User: A loop tryptophan, next to another tryptophan and near a run of glycines, marks this site on bacterial flavodoxin. How does a 74-residue minibinder meet it?

Target: MKILIAYYSHSANTKKLAEIIAKVLKSEFQNVKIDFFYTEPEKPYSSNYNKVLEESKRDIKNNHKPKLKNNIASIDDYDVIFIGSPNWWNTMASPVGSFISSFDFSNKIIMPFCTHGGGGAGIIRTDIEKLTKSKQVGKILSVYGNTSSINNSESEIEKWIKNIKINVK

Starting binder: MSVTVFFRIFDDEVAEKVVSELKSLFSPEQLTAELTSKDKVVIGDVYGFKVDFKDKKRVEDVLRKYGQKPMYFG

Predicted complex (target, then binder):
């Protein structure tokens, strides 16, 4: 089984969650191959908090799909694709939208995950389902974006991943 | 756990009323960030108010009273 974990992360929380998801996947599945894809925009969002608020809001309002710094040639070999994002103004970060727009996901199993600062998942799952057009989009894993909540998420991830296994096979 | 509730208000008088009411509802211990006014945190026309997660609904109720919609980033 070959898995792609594609994500955007600004403050490392979504990246840390992606890494824990991979750890749990390796413990639950024998001989799983996991690739990561960081949806890095060619022009990075500012590390200044007030600036990233403005930049992200502009991009979401305008439905902007920033150019990504790196590309995957194909997603055809992946059985399951995990898609992770922080909650940006009730939806996914714009670079994740760029990634989804680049490929045909209609026949892929999609597992959405997010981190948030207290606003929850918003409409991230709905937007992922709409953009991927996949008929196999799982429930979103939603984790509060701090070290404690992320480090304590393994049990929730185990239950979440088991639902994929049952639904897929 | 904390949350910043963002809101956009174009009328400065309405914004002052919202911020004033939020300040009246929370003790200093419940305010986990400086109150965001146009002087500190406003990015364009957006304001933020940081509270403990248990108080999220109370902030949202104040915003709804003044016809404002909460927004989130993080």
């Amino acid at each position: 089984m070959k898995i792609l974990i594609a994500y955007y992360s600004h403050s490392a929380n979504t990246k840390k969650l992606a890494e824990i998801i991979a750890k749990v996947l390796k413990s639950e599945f024998q001989n799983v191959k996991i690739d990561f894809f960081y949806t890095e925009p060619e022009k990075p969002y500012s590390s200044n908090y007030n600036k990233v608020l403005e930049e992200s809001k502009r991009d979401i309002k305008n439905n902007h799909k920033p150019k990504l710094k790196n590309n995957i040639a194909s997603i055809d070999d992946y059985d399951v694709i995990f898609i992770g994002s922080p909650n940006w103004w009730n939806t996914m970060a714009s670079p994740v939208g760029s990634f989804i727009s680049s490929f045909d996901f209609s026949n892929k199993i999609i597992m959405p995950f997010c981190t948030h600062g207290g606003g929850g998942a918003g409409i991230i799952r709905t937007d992922i389902e709409k953009l991927t057009k996949s008929k196999q989009v799982g429930k979103i894993l939603s984790v509060y974006g701090n070290t404690s909540s992320i480090n304590n998420s393994e049990s929730e991830i185990e239950k979440w991943i088991k639902n994929i296994k049952i639904n897929v096979k | 756990m904390s949350v910043t509730v963002f809101f956009r208000i174009f009328d400065d008088e309405v914004a002052e009323k919202v911020v004033s009411e939020l300040k009246s509802l929370f003790s200093p211990e419940q305010l986990t960030a400086e109150l965001t006014s146009k002087d500190k945190v406003v990015i364009g026309d957006v304001y933020g108010f940081k509270v403990d997660f248990k108080d999220k609904k109370r902030v949202e109720d104040v915003l709804r009273k003044y016809g404002q919609k909460p927004m989130y980033f993080g």

Expert: The binder touches that tryptophan, Trp89, along with the target's Gly117 to Gly119 loop, Tyr144, and a helix bearing Leu53 and Lys57. Every structure and binding outcome here is computed by a prediction model, not measured. Each round mutates the reference, the best binder so far.

User: Binder Val46 rests against target Lys57. Is a variant with isoleucine in place of Val46 worse at binding than the reference?

Expert: Yes, it is predicted to be far worse. It has no reliable pose, so contacts cannot explain why one added carbon costs so much.

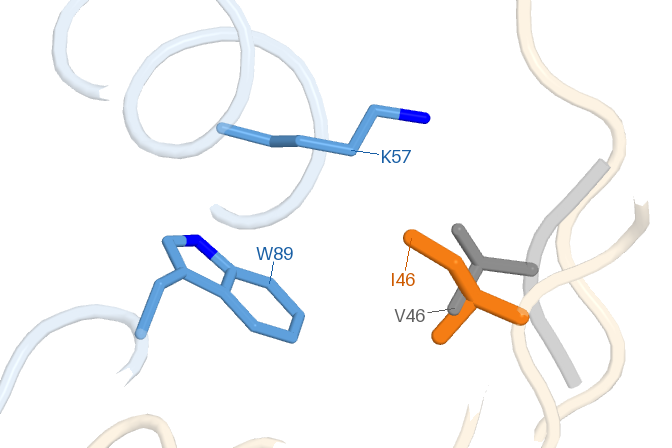
Isoleucine (orange) in place of Val46 (gray), with target Lys57 and Trp89 in blue. In every panel, a dashed line is a polar contact in that particular model; the text counts only contacts that most of the models share.

User: Binder Lys56 hydrogen-bonds to the backbone of target Gly118. Would threonine in place of Lys56 be preferred?

Expert: No, the reference is predicted to bind far better. The variant's placement is uncertain, and threonine is probably too short to reach that backbone.

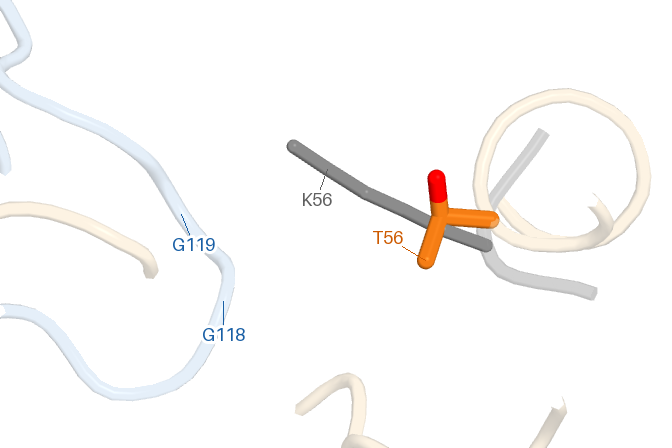
Threonine in place of Lys56, overlaid on the reference pose near target Gly118 and Gly119.

User: Binder Tyr72 pairs its backbone with target Trp89 and lies against Gly119. How would you describe the impact of phenylalanine in place of Tyr72?

Expert: Strongly negative, most likely, with no dependable pose predicted. The lost hydroxyl may matter, though the old contacts don't show why.

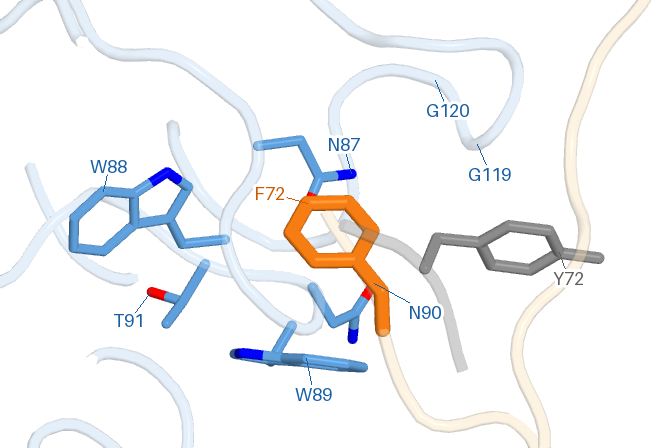
Phenylalanine in place of Tyr72, overlaid on the reference pose near target Trp89, Asn90 and Gly119.

User: Binder Phe73 nestles among target Tyr49, Val52, Leu53, Trp88 and Trp89. Is valine in place of Phe73 worse?

Expert: Yes, predicted binding is far worse, and the pose is unresolved. Valine presumably leaves much of this hydrophobic pocket empty.

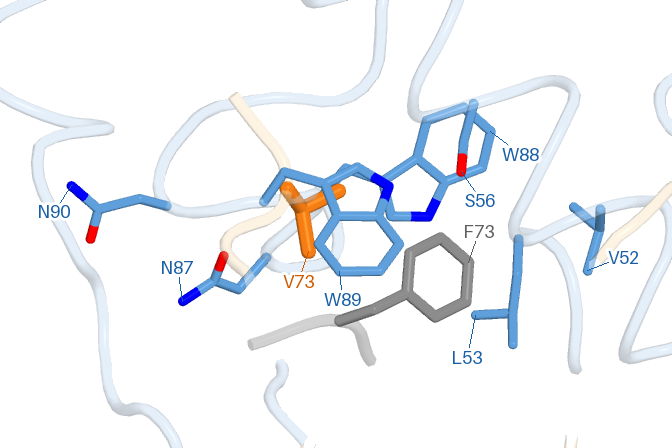
Valine in place of Phe73, overlaid on the reference pose near target Val52, Leu53 and Trp88.

User: Binder Val3 touches target Gly117 and Gly118. Would asparagine in place of Val3, with methionine in place of the pocket's Phe73, be preferred?

Expert: No, the reference is expected to bind far better, and the variant has no clear placement. Either a polar group against the glycines or the missing ring could be responsible.

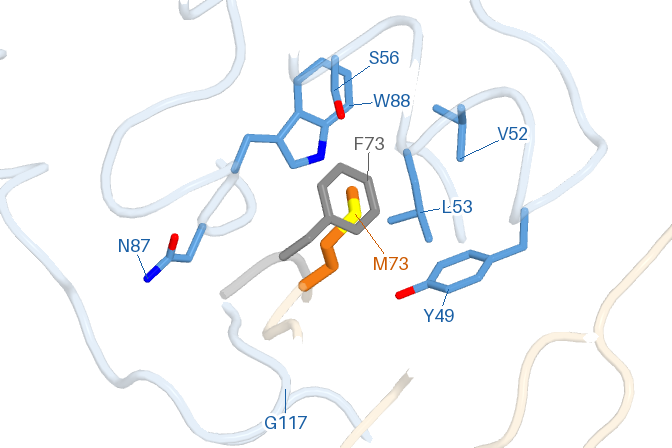
Methionine in place of Phe73, with target Tyr49, Val52, Leu53 and Trp88.

User: Binder Phe6, on the first strand, meets target Leu53 and Trp89. What is the impact of lysine in place of Phe6?

Expert: Very negative, by prediction, with no trustworthy pose. Lysine probably puts charge on a greasy patch, beside a helix already rich in positive residues.

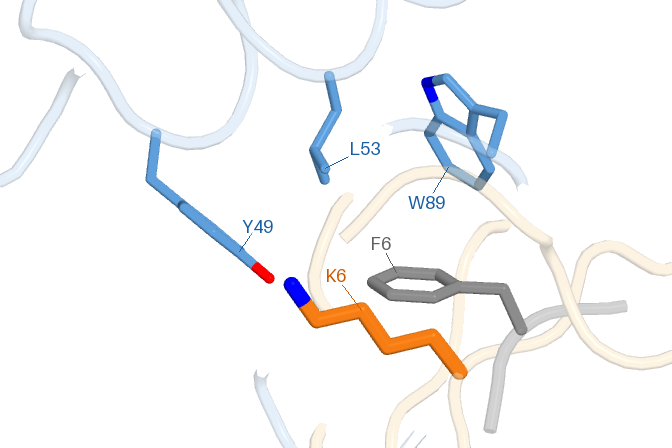
Lysine in place of Phe6, overlaid on the reference pose near target Tyr49, Leu53 and Trp89.

User: Binder Met1 leans on target Tyr144, and binder Tyr72 on Gly119. Is tryptophan in place of both Met1 and Tyr72 worse?

Expert: Yes, modelled binding is far worse, without a settled pose. The larger rings may not fit, but neither mutation can be blamed alone.

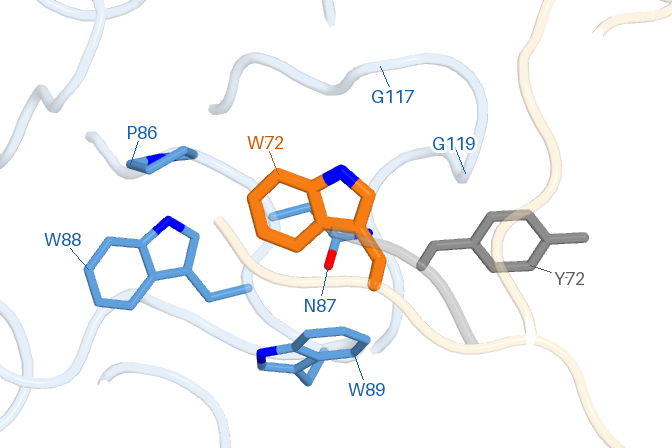
Tryptophan in place of Tyr72, overlaid on the reference pose near target Trp89 and Gly119.

User: Binder Lys56 and Tyr72 both contact the target's glycine loop. Would leucine in place of Lys56, with asparagine in place of Tyr72, be preferred?

Expert: No, the prediction heavily favors the reference and cannot place the variant reliably. Leucine's side chain cannot hydrogen-bond and asparagine has no ring, so either could loosen the hold on that loop.

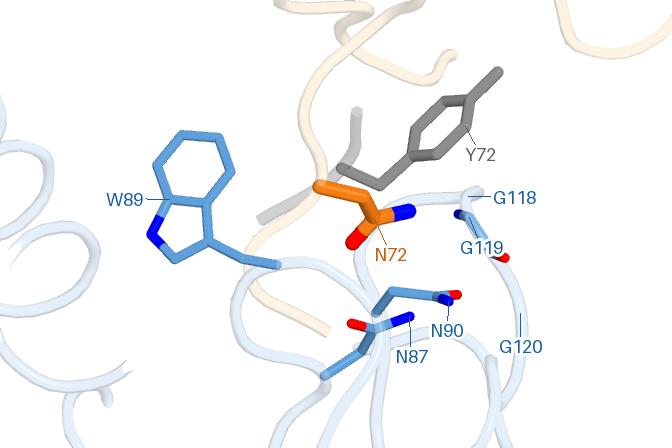
Asparagine in place of Tyr72, overlaid on the reference pose near target Trp89, Gly118 and Gly119.

User: Binder Lys40 sits in a loop with no lasting target contact. How does alanine in place of Lys40 affect binding?

Expert: Negligibly, by prediction, so the starting binder remains the reference. Ala40 grazes target Asn50, while binder Met71 loses contact with Lys57. Position 40 seems peripheral.

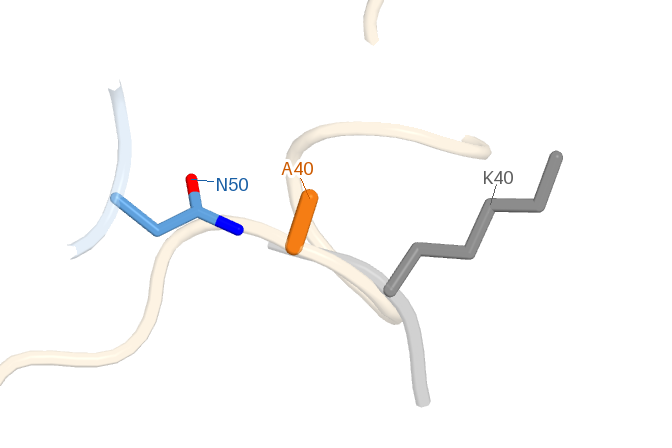
Alanine in place of Lys40, with target Asn50.

User: Binder Phe73 fills the pocket, and Gly74 pairs its backbone with target Asn87. Is tryptophan in place of Phe73, with glutamine in place of Gly74, worse?

Expert: Yes, computed binding is far worse, and no convincing pose emerges. Either mutation may crowd the binder's closely fitted tail.

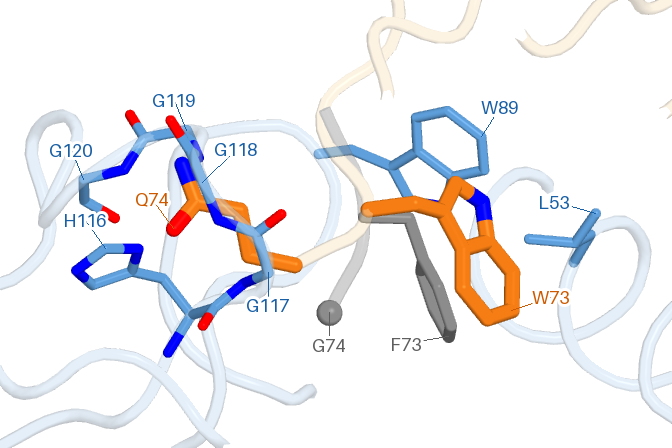
Tryptophan in place of Phe73 and glutamine in place of Gly74, overlaid on the reference pose near target Leu53, Trp89 and His116.

User: Binder Arg8, on the first strand, lies close to target Lys57 and Lys61. Would serine in place of Arg8 be preferred?

Expert: Yes, it is predicted to bind far better and becomes the reference. Ser8 hydrogen-bonds to target Lys57, which binder Ile43 now touches too. The likely reason is that a small, neutral partner replaces repulsion between positive charges.

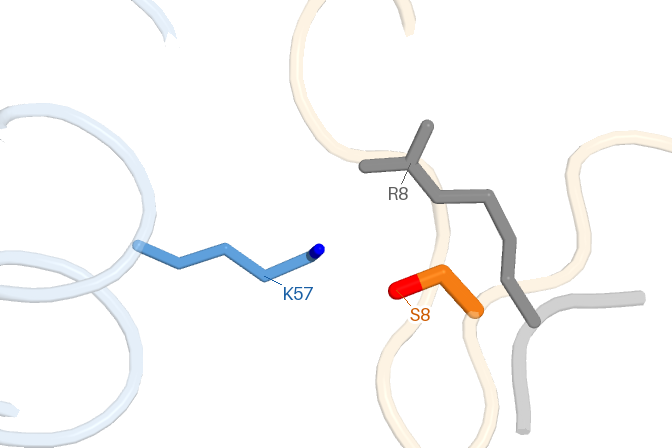
Serine in place of Arg8, with target Lys57.

User: Binder Thr36, on the second strand, has no consistent contact, while Ile43, in a binder loop, touches target Glu54 and Lys57. What is the impact of phenylalanine in place of Thr36, with valine in place of Ile43?

Expert: Positive, according to the prediction, and both mutations join the reference. Phe36 covers target Tyr49, Asn50 and Leu53, with a backbone hydrogen bond to Asn50. Val43 meets target Lys57 and Arg58, and binder Val42 reaches Arg58, though binder Val46 and Met71 draw away from Lys57. Broader coverage of the helix may explain the gain, but the two mutations' shares are unclear.

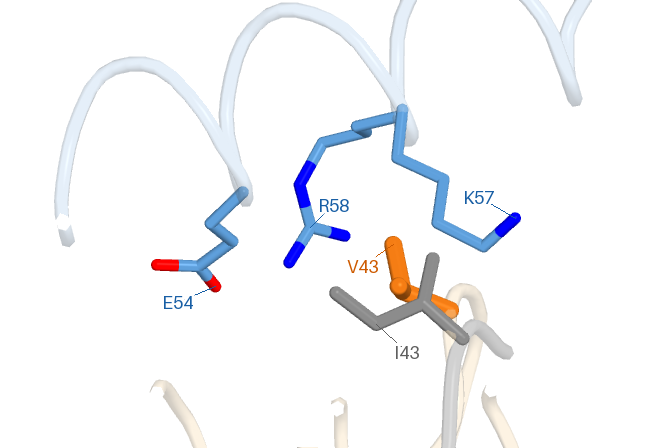
Valine in place of Ile43, with target Glu54, Lys57 and Arg58.

User: With that ring against target Tyr49, Asn50 and Leu53, is isoleucine in place of Phe36 worse?

Expert: Yes, it is predicted to be worse. Ile36 keeps Asn50 and Leu53 but loses Tyr49. Binder Val42 also loses its contact with target Arg58 and its backbone hydrogen bond to Lys61. Those losses may outweigh binder Val46 regaining Lys57 and binder Asp39 moving away from the like-charged Glu54.

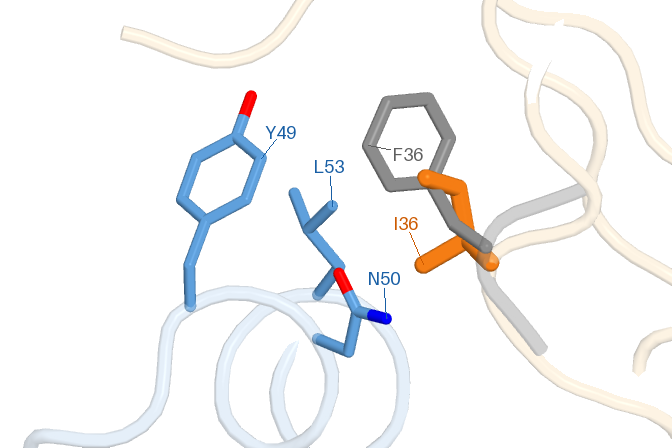
Isoleucine in place of Phe36, with target Tyr49, Asn50 and Leu53.

User: On the same patch, would leucine in place of Phe36 be preferred?

Expert: No, neither is predicted to bind better, so Phe36 stays. Leu36 also keeps target Asn50 and Leu53 and loses Tyr49, so that loss alone cannot explain isoleucine's result. Isoleucine's branching next to the backbone may disturb neighboring contacts that leucine preserves.

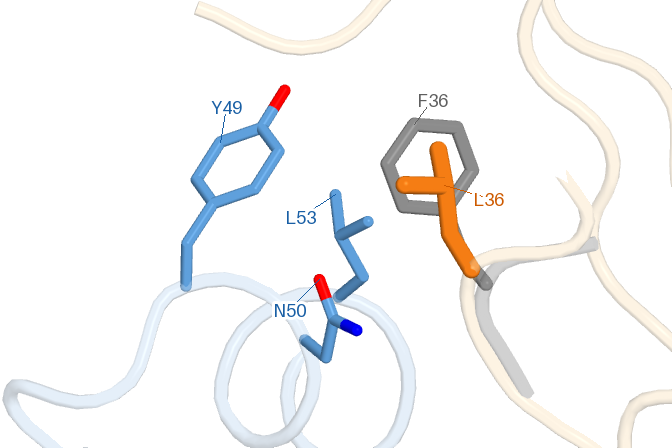
Leucine in place of Phe36, with target Tyr49, Asn50 and Leu53.

User: Binder Asp39 forms a salt bridge with target Arg58 near Glu54, and binder Gly74 hydrogen-bonds to Asn87. How would you describe glutamate in place of Asp39, with threonine in place of Gly74?

Expert: Strongly negative for predicted binding, with no reliable pose. Both variants that replace Gly74 fare badly, suggesting little room there, but each carries another mutation.

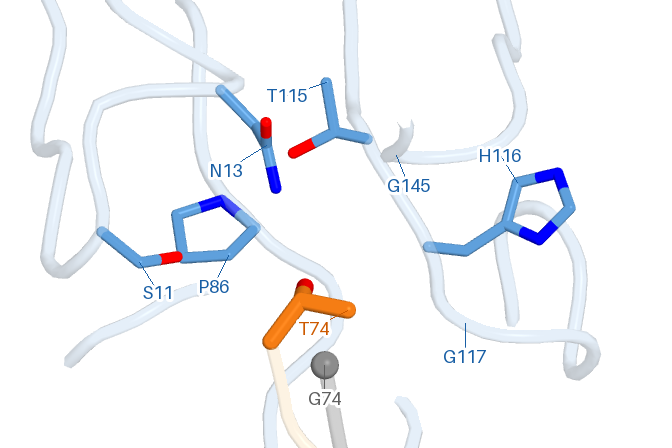
Threonine in place of Gly74, with target Pro86, Thr115, His116 and Gly117.

User: Binder Val46, on the third strand, now only brushes target Lys57 and Trp89. Is isoleucine in place of Val46 worse than the current reference?

Expert: No, it is predicted to be better and becomes the reference. Ile46 fits against target Leu53, Lys57 and Trp89. The same mutation ranks far worse in the starting binder, so the intervening changes at positions 8, 36 and 43 may leave a gap that it can fill.

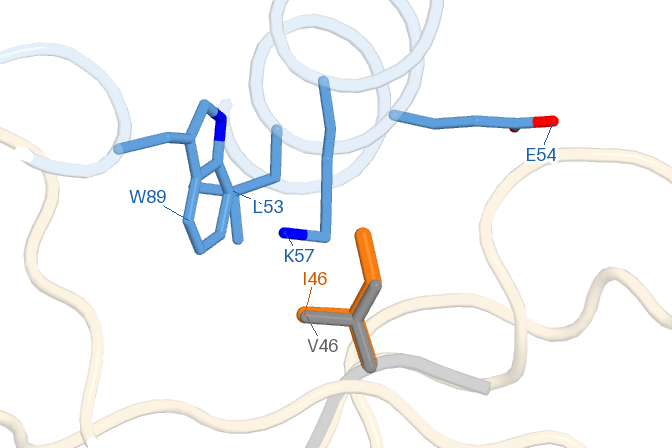
Isoleucine in place of Val46, with target Leu53, Glu54, Lys57 and Trp89.

User: Which design ranks highest overall?

Expert: The one with Ser8, Phe36, Val43 and Ile46, which has a confidently modelled interface and is predicted to bind far better than the start.

Its sequence: MSVTVFFSIFDDEVAEKVVSELKSLFSPEQLTAELFSKDKVVVGDIYGFKVDFKDKKRVEDVLRKYGQKPMYFG

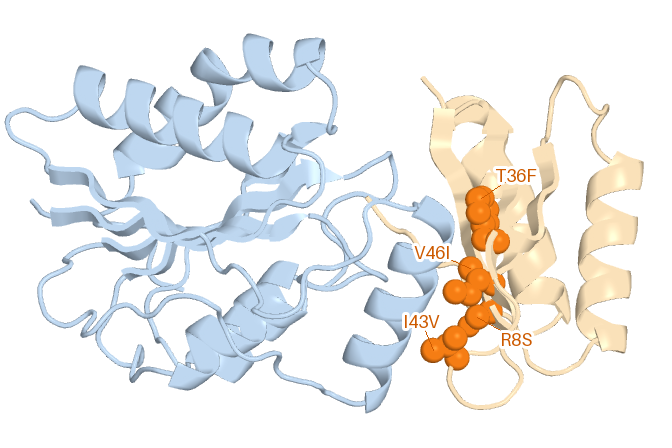
The final complex, with the target pale blue, the binder pale orange and side chains that differ from the start as orange spheres.

User: What does this target want from a binder?

Expert: The predictions favor aromatic rings at binder positions 6 and 73, against target Leu53 and Trp89. They also favor keeping binder Lys56 and Tyr72 at the glycine loop, and a tail whose backbone pairs with target Asn87, Trp89 and Asn90, probably best ending in glycine.

Along the target helix, they favor a small, neutral, polar residue at binder position 8 and phenylalanine or leucine at 36, alongside valine at 43. Isoleucine at 46 is favored only with the other changes in place. They disfavor positive charge facing target Lys57 and Lys61 or the hydrophobic patch, isoleucine at 36, a small side chain at 73, and even a conservative replacement of Tyr72.